# Mutating a minibinder against a ComF family protein

The starting design is a 73-residue minibinder that lays a four-stranded sheet against a largely helical surface of its target, a ComF family protein from Atopococcus tabaci.

Target sequence: MKWKKQYPHKDFSHTALYVYEGLFREWLQAYKFKGDYRLASFFRSDLRQAIRSLKPIDIIIPIPVSEASLRKRGFNQVEGLLEAASIPFLPVLEHIGRGKKQSEKKRAERLNSPQPFQIKEAFKEKIKNKRVLIVDDVYTTGRTIFHAREVLEKEKTAQIQTLTLAR

Starting binder: SRRVRRIAKRVAEEVLREVQKKHPNAIVEYMKFMEGENIDVLILITTDKGKILILARYNFKTKKYEILFEQFL

Structure prediction before any mutation:
Amino acid sequence: MKWKKQYPHKDFSHTALYVYEGLFREWLQAYKFKGDYRLASFFRSDLRQAIRSLKPIDIIIPIPVSEASLRKRGFNQVEGLLEAASIPFLPVLEHIGRGKKQSEKKRAERLNSPQPFQIKEAFKEKIKNKRVLIVDDVYTTGRTIFHAREVLEKEKTAQIQTLTLAR
Amino acid sequence: SRRVRRIAKRVAEEVLREVQKKHPNAIVEYMKFMEGENIDVLILITTDKGKILILARYNFKTKKYEILFEQFL
């Protein structure tokens, strides 16, 4: 295996707090199913500490839930974790809606994976030249994080860091 | 701290003993604790019938714990 950290990816390294297995996996599944604030708050100290250990951050941006997931579950699990930890965030990203942004969906066929996200109009000016942190619950293939980064890079953010609770 | 860790272990052991009344072969598979105003203890217990996820909270004033969440998985 070769180390790649000498290449120009150093500013966007991903941080994960836990391995997605065992206690953490069971906790996350229970939290997502129940939406229980007491479960959501369990890892709040570790989450705060992890964010404090990163490079300076101006804006924290949670990965949005899809409309289908919101109807099924009733809440955004990432926002719930941030709220339970008393961590301010801006809900900058949304899933591309049915029909309204069809041109952006067509252009996202690169990578054989359509771009699912867009930036809410109200936030486009607020994120320019800002250091941002993307937060999600689990890093699996990195596709979600990649798509969120891609959209935010287009809006000339100053720096993008990413964090999940697990991978 | 070592004191908080000892308290958390004691809570987990007491919780396990209560679970063992119904599931004699139950064991703690994982535990983790978090200190705040209280000590929260997250416990994953394996039984013959499946796993139980428990969140307990130890109160420093009363020196007792309560179960905040319990779910058979």

All structures and binding outcomes here are computational estimates, not measurements.

Binder L42 rests against target L23, W27 and F42, and binder K32, M34, D40 and L55 also gather around F42. Binder L44 and L73 reach target E26, while the backbone of binder L68 hydrogen-bonds to target R38. Each variant is compared with the parent sequence, the best design so far.

## K32Y+Q71E

Binder K32 lies against target F42 and F43 and forms a salt bridge with D46; binder Q71 grazes target A30, F33 and K34. What effect does K32Y+Q71E have on affinity?

Predicted affinity decreases, so the parent sequence stays. Y32 keeps both phenylalanine contacts and hydrogen-bonds to D46, while E71 pairs with K34. The new salt bridge may not repay the lost one.

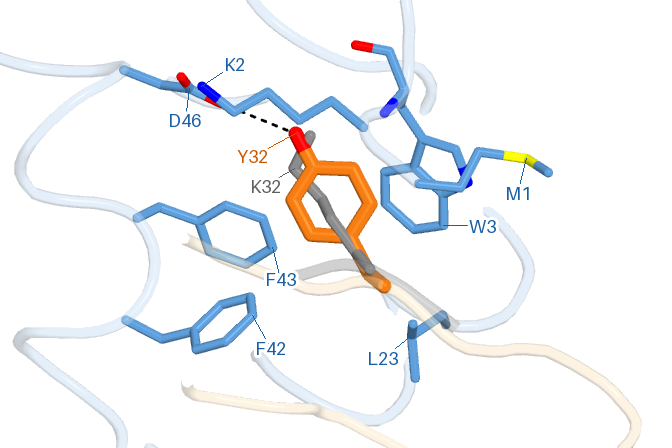
K32Y near target F42, F43 and D46, with the old side chain gray, the new one orange and target residues blue. These views use one predicted model apiece and draw its polar contacts as dashes; only those that persist from model to model count as bonds in the text.

## K32M+L42V

Binder K32 pairs with target D46, and binder L42 contacts target L23, W27 and F42. Does K32M+L42V improve complementarity?

No, modelled binding is far worse, and no reliable pose emerges. Removing a charge while shortening a central hydrophobic side chain plausibly weakens two anchors at once.

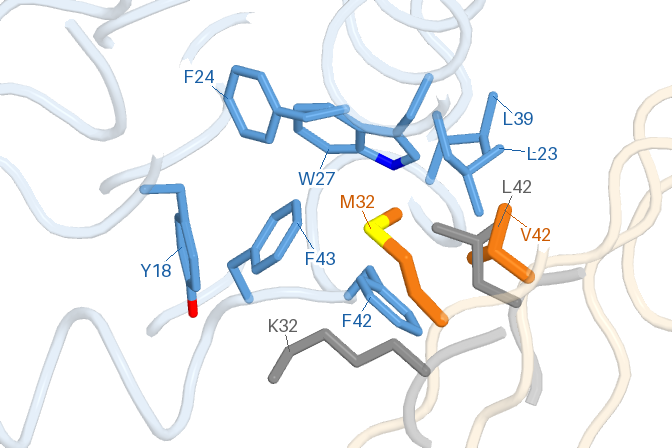
K32M+L42V with target L23, W27, F42 and F43.

## E14D+F33K

Binder E14, on the helix, has no lasting target contact, and binder F33 only brushes target F42. Is E14D+F33K a gain-of-affinity change?

Yes, predicted affinity improves, and this becomes the parent sequence. K33 lies along target F42 and F43, hydrogen-bonds to Y18 and forms a salt bridge with D46. Binder M31 engages target L23, F42 and F43 as binder Y30 and K32 lose contacts. Lysine probably suits this site because its hydrocarbon stem can cover aromatic rings while its charged tip reaches polar partners.

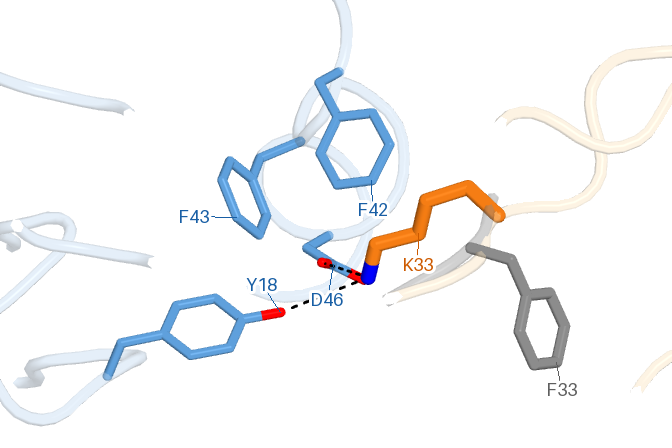
F33K with target Y18, F42, F43 and D46.

## E35D+L42K

Binder E35 pairs with target R44, and binder L42 covers target L23, W27 and F42. What does E35D+L42K do to affinity?

It leaves computed affinity about the same, and the parent sequence stays. The pose shifts: K42 reaches target F42 and F43 and pairs with D46, while D35 hydrogen-bonds to target S45. Finding an acidic partner may spare the lysine the cost of burial.

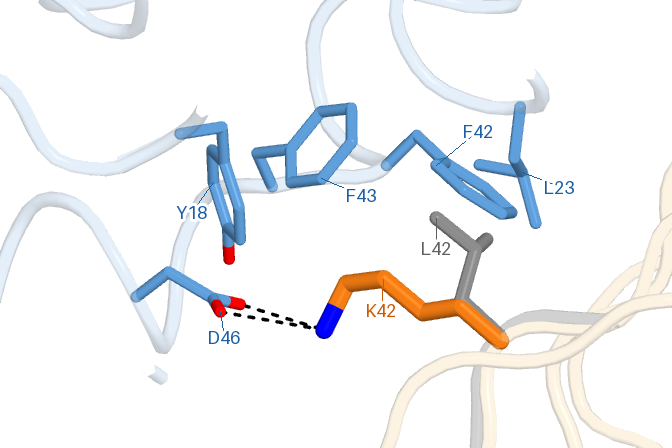
L42K with target F42, F43 and D46, the old binder superimposed on the new pose.

## L42Y+I43M

Binder L42 sits against target L23, W27 and F42, while its neighbor I43 just reaches L23. Does L42Y+I43M disrupt association?

Yes, predicted association suffers badly. There is no dependable pose to inspect, but tyrosine may be too bulky for the space leucine fills.

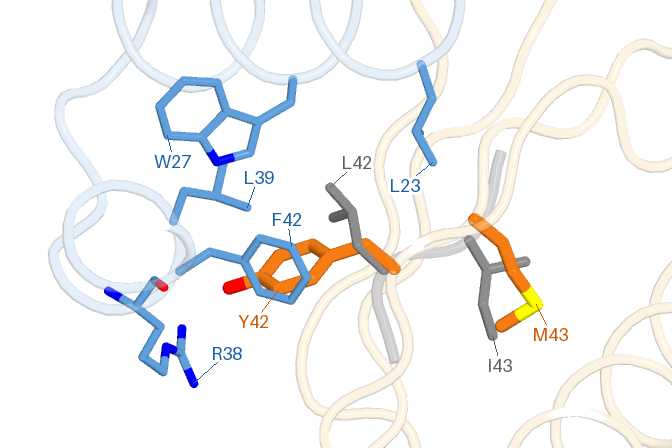
L42Y+I43M laid onto the earlier pose, with target L23, W27 and F42.

## K33Y+L44A

Binder K33 engages target Y18, F42, F43 and D46; binder L44 meets target L23 and E26. How does K33Y+L44A affect affinity?

Predicted affinity falls sharply. Y33 only skims F42, A44 scarcely reaches L23, and binder M31 loses its contacts as Y30 and K32 regain theirs. Losing the lysine's polar bonds and the leucine's bulk could both contribute.

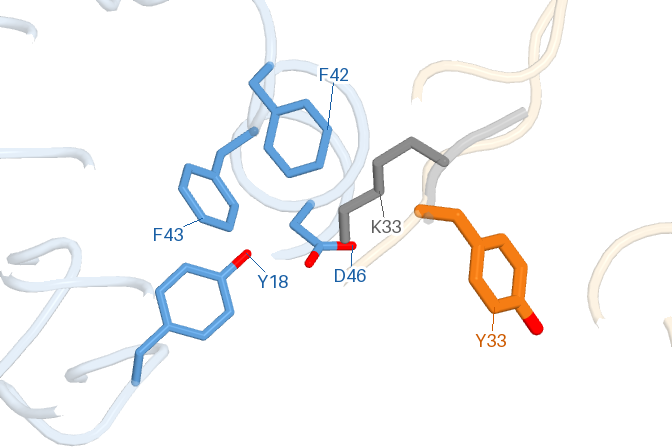
K33Y with target Y18, F42, F43 and D46.

## K33V+Y65F

Binder K33 bonds to target Y18 and D46, whereas binder Y65 has no stable target contact. Does K33V+Y65F improve the fit?

No, modelled binding worsens. F65 remains uninvolved, V33 merely grazes target F42, and the pose shifts, again engaging binder Y30 and K32 instead of M31. Valine probably lacks the reach and polar tip to hold the parent arrangement.

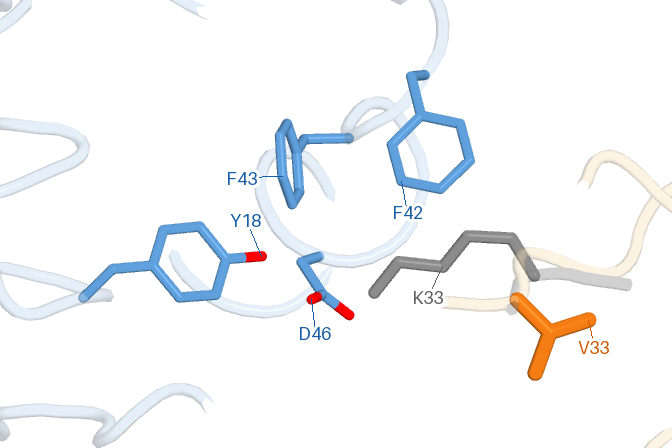
K33V with target Y18, F42, F43 and D46.

## V4I+L73I

Binder V4 makes no lasting target contact, and the binder's terminal L73 leans on target E26. Does V4I+L73I gain affinity?

No, predicted affinity is essentially unchanged, and neither mutation is kept. I4 stays out of the interface and I73 still meets E26, so these conservative swaps seem to add nothing.

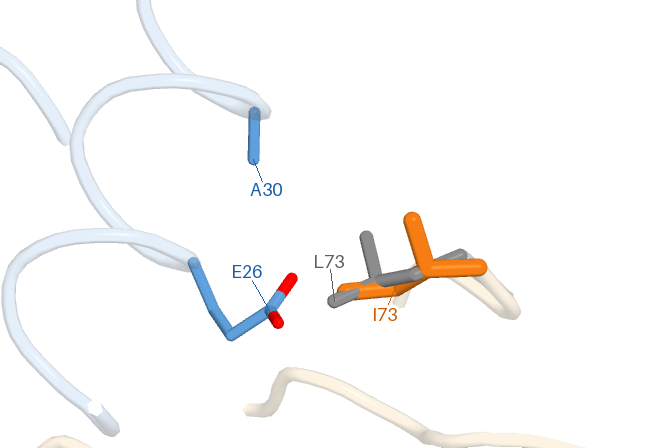
L73I with target E26 and A30.

## K33Y+F69Y

Binder K33 links target Y18 and D46, while binder F69 rests on target D36 and L39. What does K33Y+F69Y do to affinity?

It greatly reduces computed affinity. Y69 keeps the same partners, but Y33 hardly reaches target F42 and binder M31 disengages. This repeats the earlier K33Y pattern, suggesting that a rigid ring cannot replace the flexible lysine.

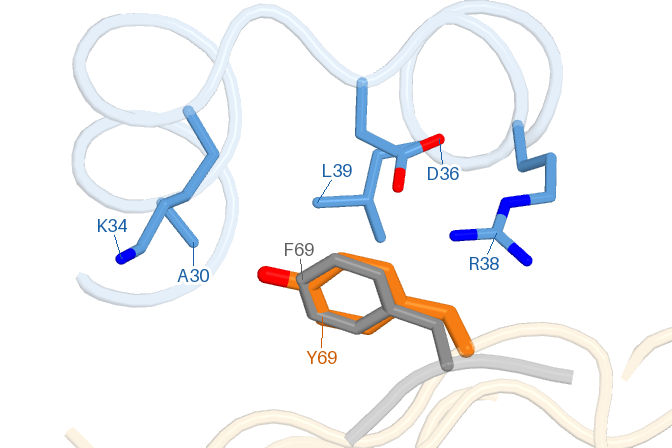
F69Y with target D36, R38 and L39.

## K32Y+M34H

Binder K32 now only brushes target F42, and binder M34 has no persistent contact. Does K32Y+M34H disrupt association?

No, predicted association is promoted, and both mutations join the parent sequence. Y32 and H34 remain peripheral, but binder M31 gains target W3, and binder E35 settles against target R44 and hydrogen-bonds to S45. The benefit looks indirect. Unlike in the starting design, replacing K32 costs no salt bridge, which may be why K32Y is now tolerated.

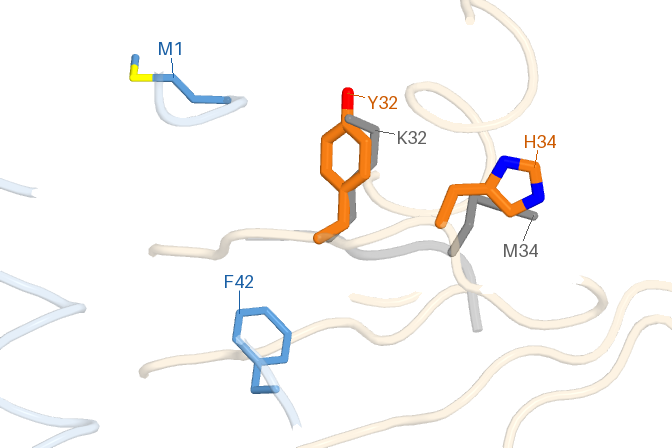
K32Y+M34H with target M1 and F42.

## E29A+Y32R

Binder E29 and Y32 make only glancing contact with target L23 and F42, respectively. What is the effect of E29A+Y32R on affinity?

Predicted affinity decreases. The new side chains are equally marginal, though binder M31 loses target W3 and binder D40 loses a salt bridge to target R44. Contacts at the mutated positions do not explain the decline.

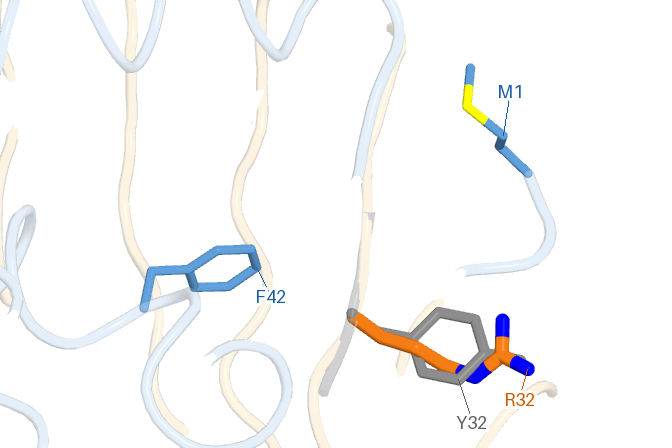
Y32R with target M1 and F42.

## M31R+Q71H

Binder M31 nestles among target W3, L23, F42 and F43; binder Q71 skims target F33 and K34. Does M31R+Q71H improve complementarity?

No, modelled binding worsens. H71 sits more closely against F33 and K34, but R31 retains only L23 and F42, and binder K33 loses target Y18 and F43. Arginine's charge is probably unwelcome in this hydrophobic cluster.

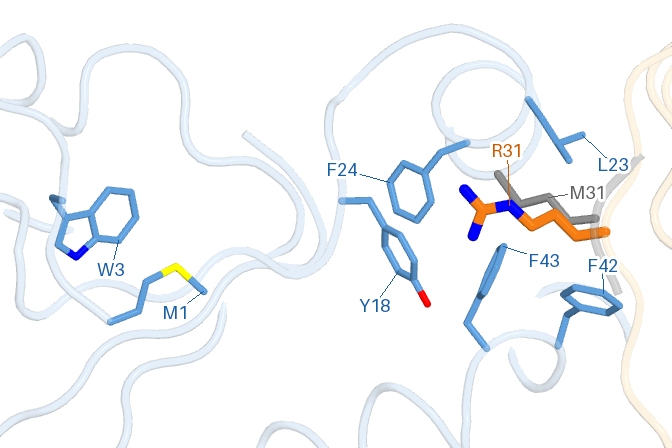
M31R with target W3, L23, F42 and F43.

## L42A+F69Y

Binder L42 spans target L23, W27 and F42, and binder F69 meets target D36 and L39. Is L42A+F69Y a gain-of-affinity change?

No, it sharply reduces predicted affinity. Y69 keeps its partners, but A42 loses L23. Binder M31, L53 and L55 pick up W27, while M31 and K33 let go of target F43. Alanine likely leaves a gap that repacking fills poorly, although F69Y may share the blame.

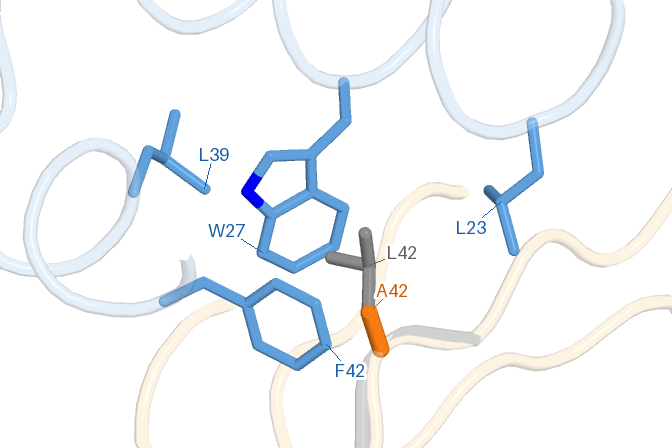
L42A with target L23, W27, L39 and F42.

## E35N+L53W

Binder E35 bonds to target R44 and S45, and binder L53 touches target L39. What does E35N+L53W do to affinity?

It lowers computed affinity greatly. N35 only grazes S45, while W53 spreads across target L23, E26, W27 and A30. Binder K33 loses target Y18, and binder D40 loses target F42 and R44. The large ring may win its contacts by displacing better ones.

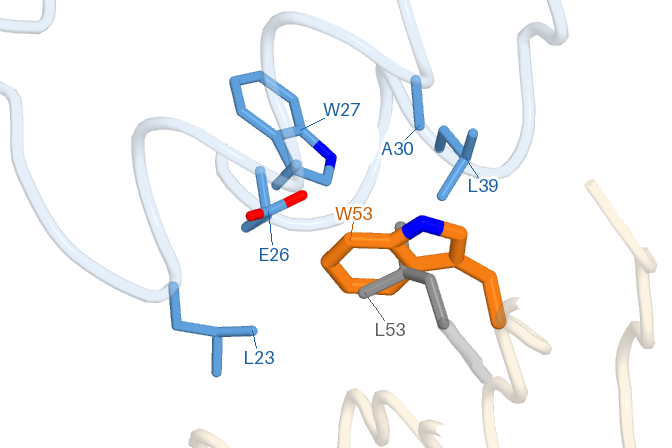
L53W with target L23, E26, W27, A30 and L39.

## M31L+K51Q

Binder M31 contacts target W3, L23, F42 and F43, while binder K51 forms a salt bridge with target E26. Does M31L+K51Q disrupt association?

Yes, predicted association is severely disrupted. L31 loses W3, and Q51 scarcely reaches E26. Branched leucine may fit less well than flexible methionine, and the salt bridge is gone, but these modest changes do not fully explain so large a drop.

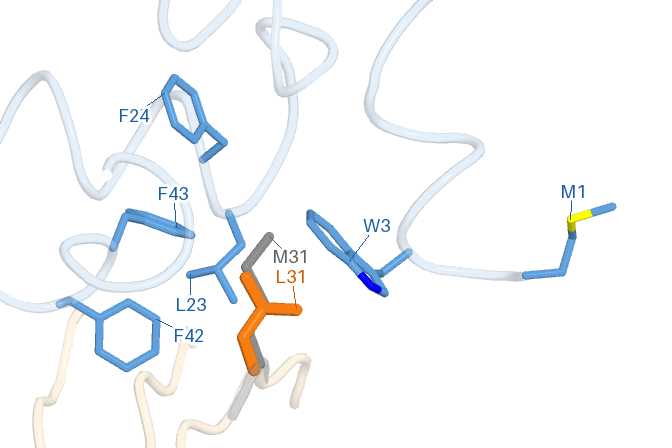
M31L with target W3, L23, F42 and F43.

## K51D+L53F

Binder K51 pairs with target E26, and binder L53 rests on target L39. How does K51D+L53F affect affinity?

Predicted affinity decreases steeply. D51 has no lasting contact, while F53 adds target L23, E26, W27 and A30. Binder M31 loses target W3, and binder D40 loses target R44. As with tryptophan, an aromatic ring at 53 may unsettle the sheet's seating, though neither ring is tested alone.

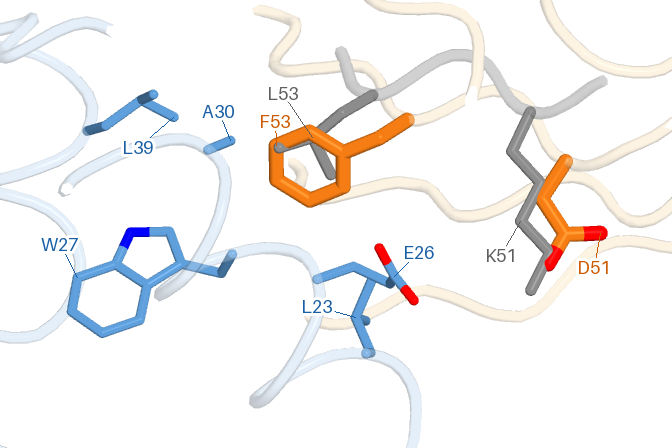
K51D+L53F with target L23, E26, W27, A30 and L39.

## E35L+L68F

Binder E35 forms a salt bridge with target R44 and a hydrogen bond with S45; binder L68 bonds through its backbone to target R38. Does E35L+L68F improve complementarity?

Yes, modelled binding improves, giving a new parent sequence. F68 keeps the backbone bond and also lies against R38, and binder L55 gains target L39. L35 only brushes R44 and S45, and binder D40 and M31 lose target R44 and W3, respectively. Aromatic rings pair well with arginine, which may outweigh these losses.

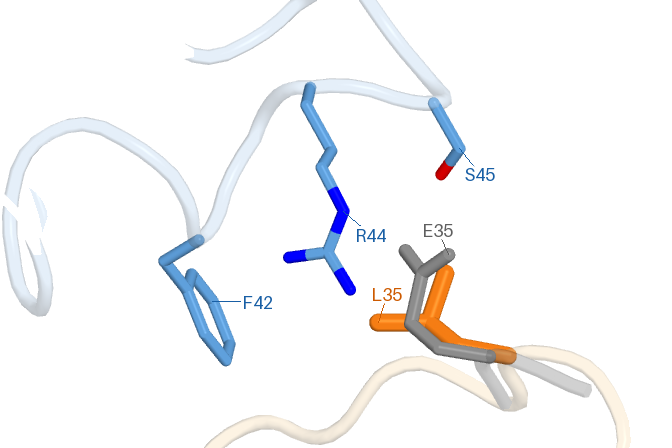
E35L with target F42, R44 and S45.

## K33Q+K51E

Binder K33 engages target Y18, F42, F43 and D46, and binder K51 pairs with target E26. Does K33Q+K51E gain affinity?

No, predicted affinity is about the same, and the parent sequence stays. Q33 still covers both phenylalanines, and it hydrogen-bonds to D46 and to the target backbone at S45 and D46. E51 sits near the like-charged E26. Neither salt bridge appears indispensable, though gains at 33 could mask a penalty at 51.

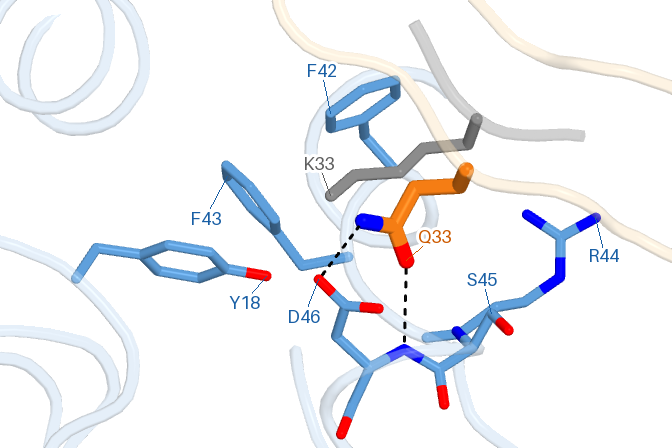
K33Q with target F42, F43, S45 and D46.

## K33A+E37G

Binder K33 reaches across target F42 and F43 to Y18 and D46, while binder E37, in a loop, has no stable contact. What does K33A+E37G do to affinity?

It sharply reduces computed affinity. Neither new residue holds the target, the pose shifts, and binder M31 disengages as Y30 and H34 make contact. Loss of the long side chain at 33 is the likelier cause, although glycine could also loosen the loop.

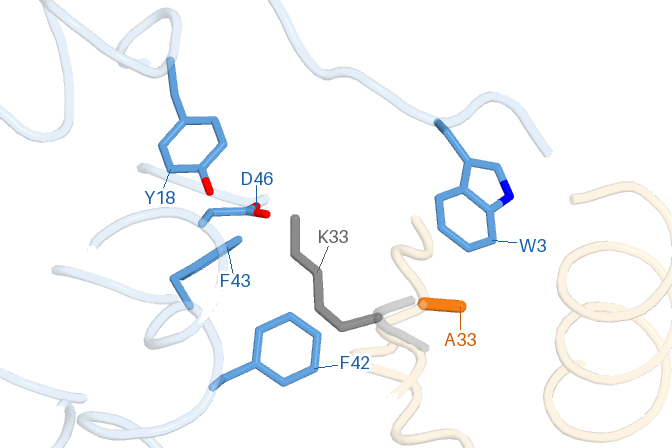
K33A with target Y18, F42, F43 and D46.

## E14D+K32Y+F33K+M34H+E35L+L68F

The best design carries E14D+F33K, K32Y+M34H and E35L+L68F. It is predicted to bind far better than the starting design, with a confidently modelled interface.

Final binder: SRRVRRIAKRVAEDVLREVQKKHPNAIVEYMYKHLGENIDVLILITTDKGKILILARYNFKTKKYEIFFEQFL

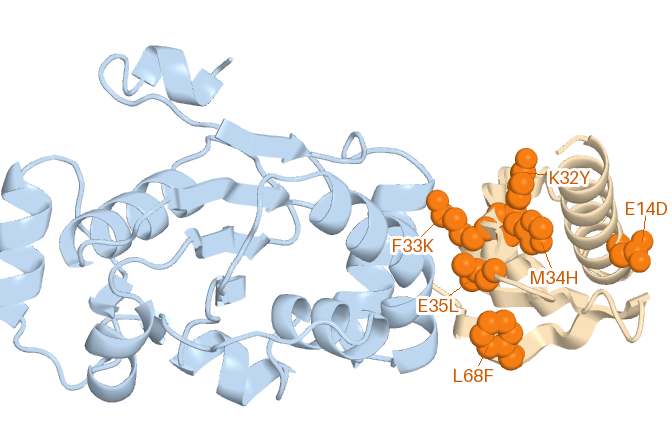
The final complex, with the target pale blue, the binder pale orange and side chains that differ from the start as orange spheres.

## What this target wants

The predictions favor a sheet that covers target L23, W27, F42 and F43 with aliphatic side chains and meets the polar rim at Y18 and D46. Because the mutations come in pairs, each position's preference is an inference.

Binder position 33 gives the clearest signal: a long, flexible side chain with a polar tip, lysine or apparently glutamine, goes with keeping M31 seated in the hydrophobic patch. Methionine is favored at 31 and leucine at 42, supported by binder L44 and L55. At the sheet's edge, phenylalanines at 68 and 69 suit the region around target R38 and L39. Salt bridges from binder positions 35 and 51 look more negotiable.

The predictions argue against tyrosine or nonpolar residues at 33, arginine or leucine at 31, and aromatic rings at 53, despite the contacts those rings add. They also disfavor shortening L44 or replacing L42 with a smaller or aromatic side chain; lysine at 42 is tolerated, but in a shifted pose and without predicted gain.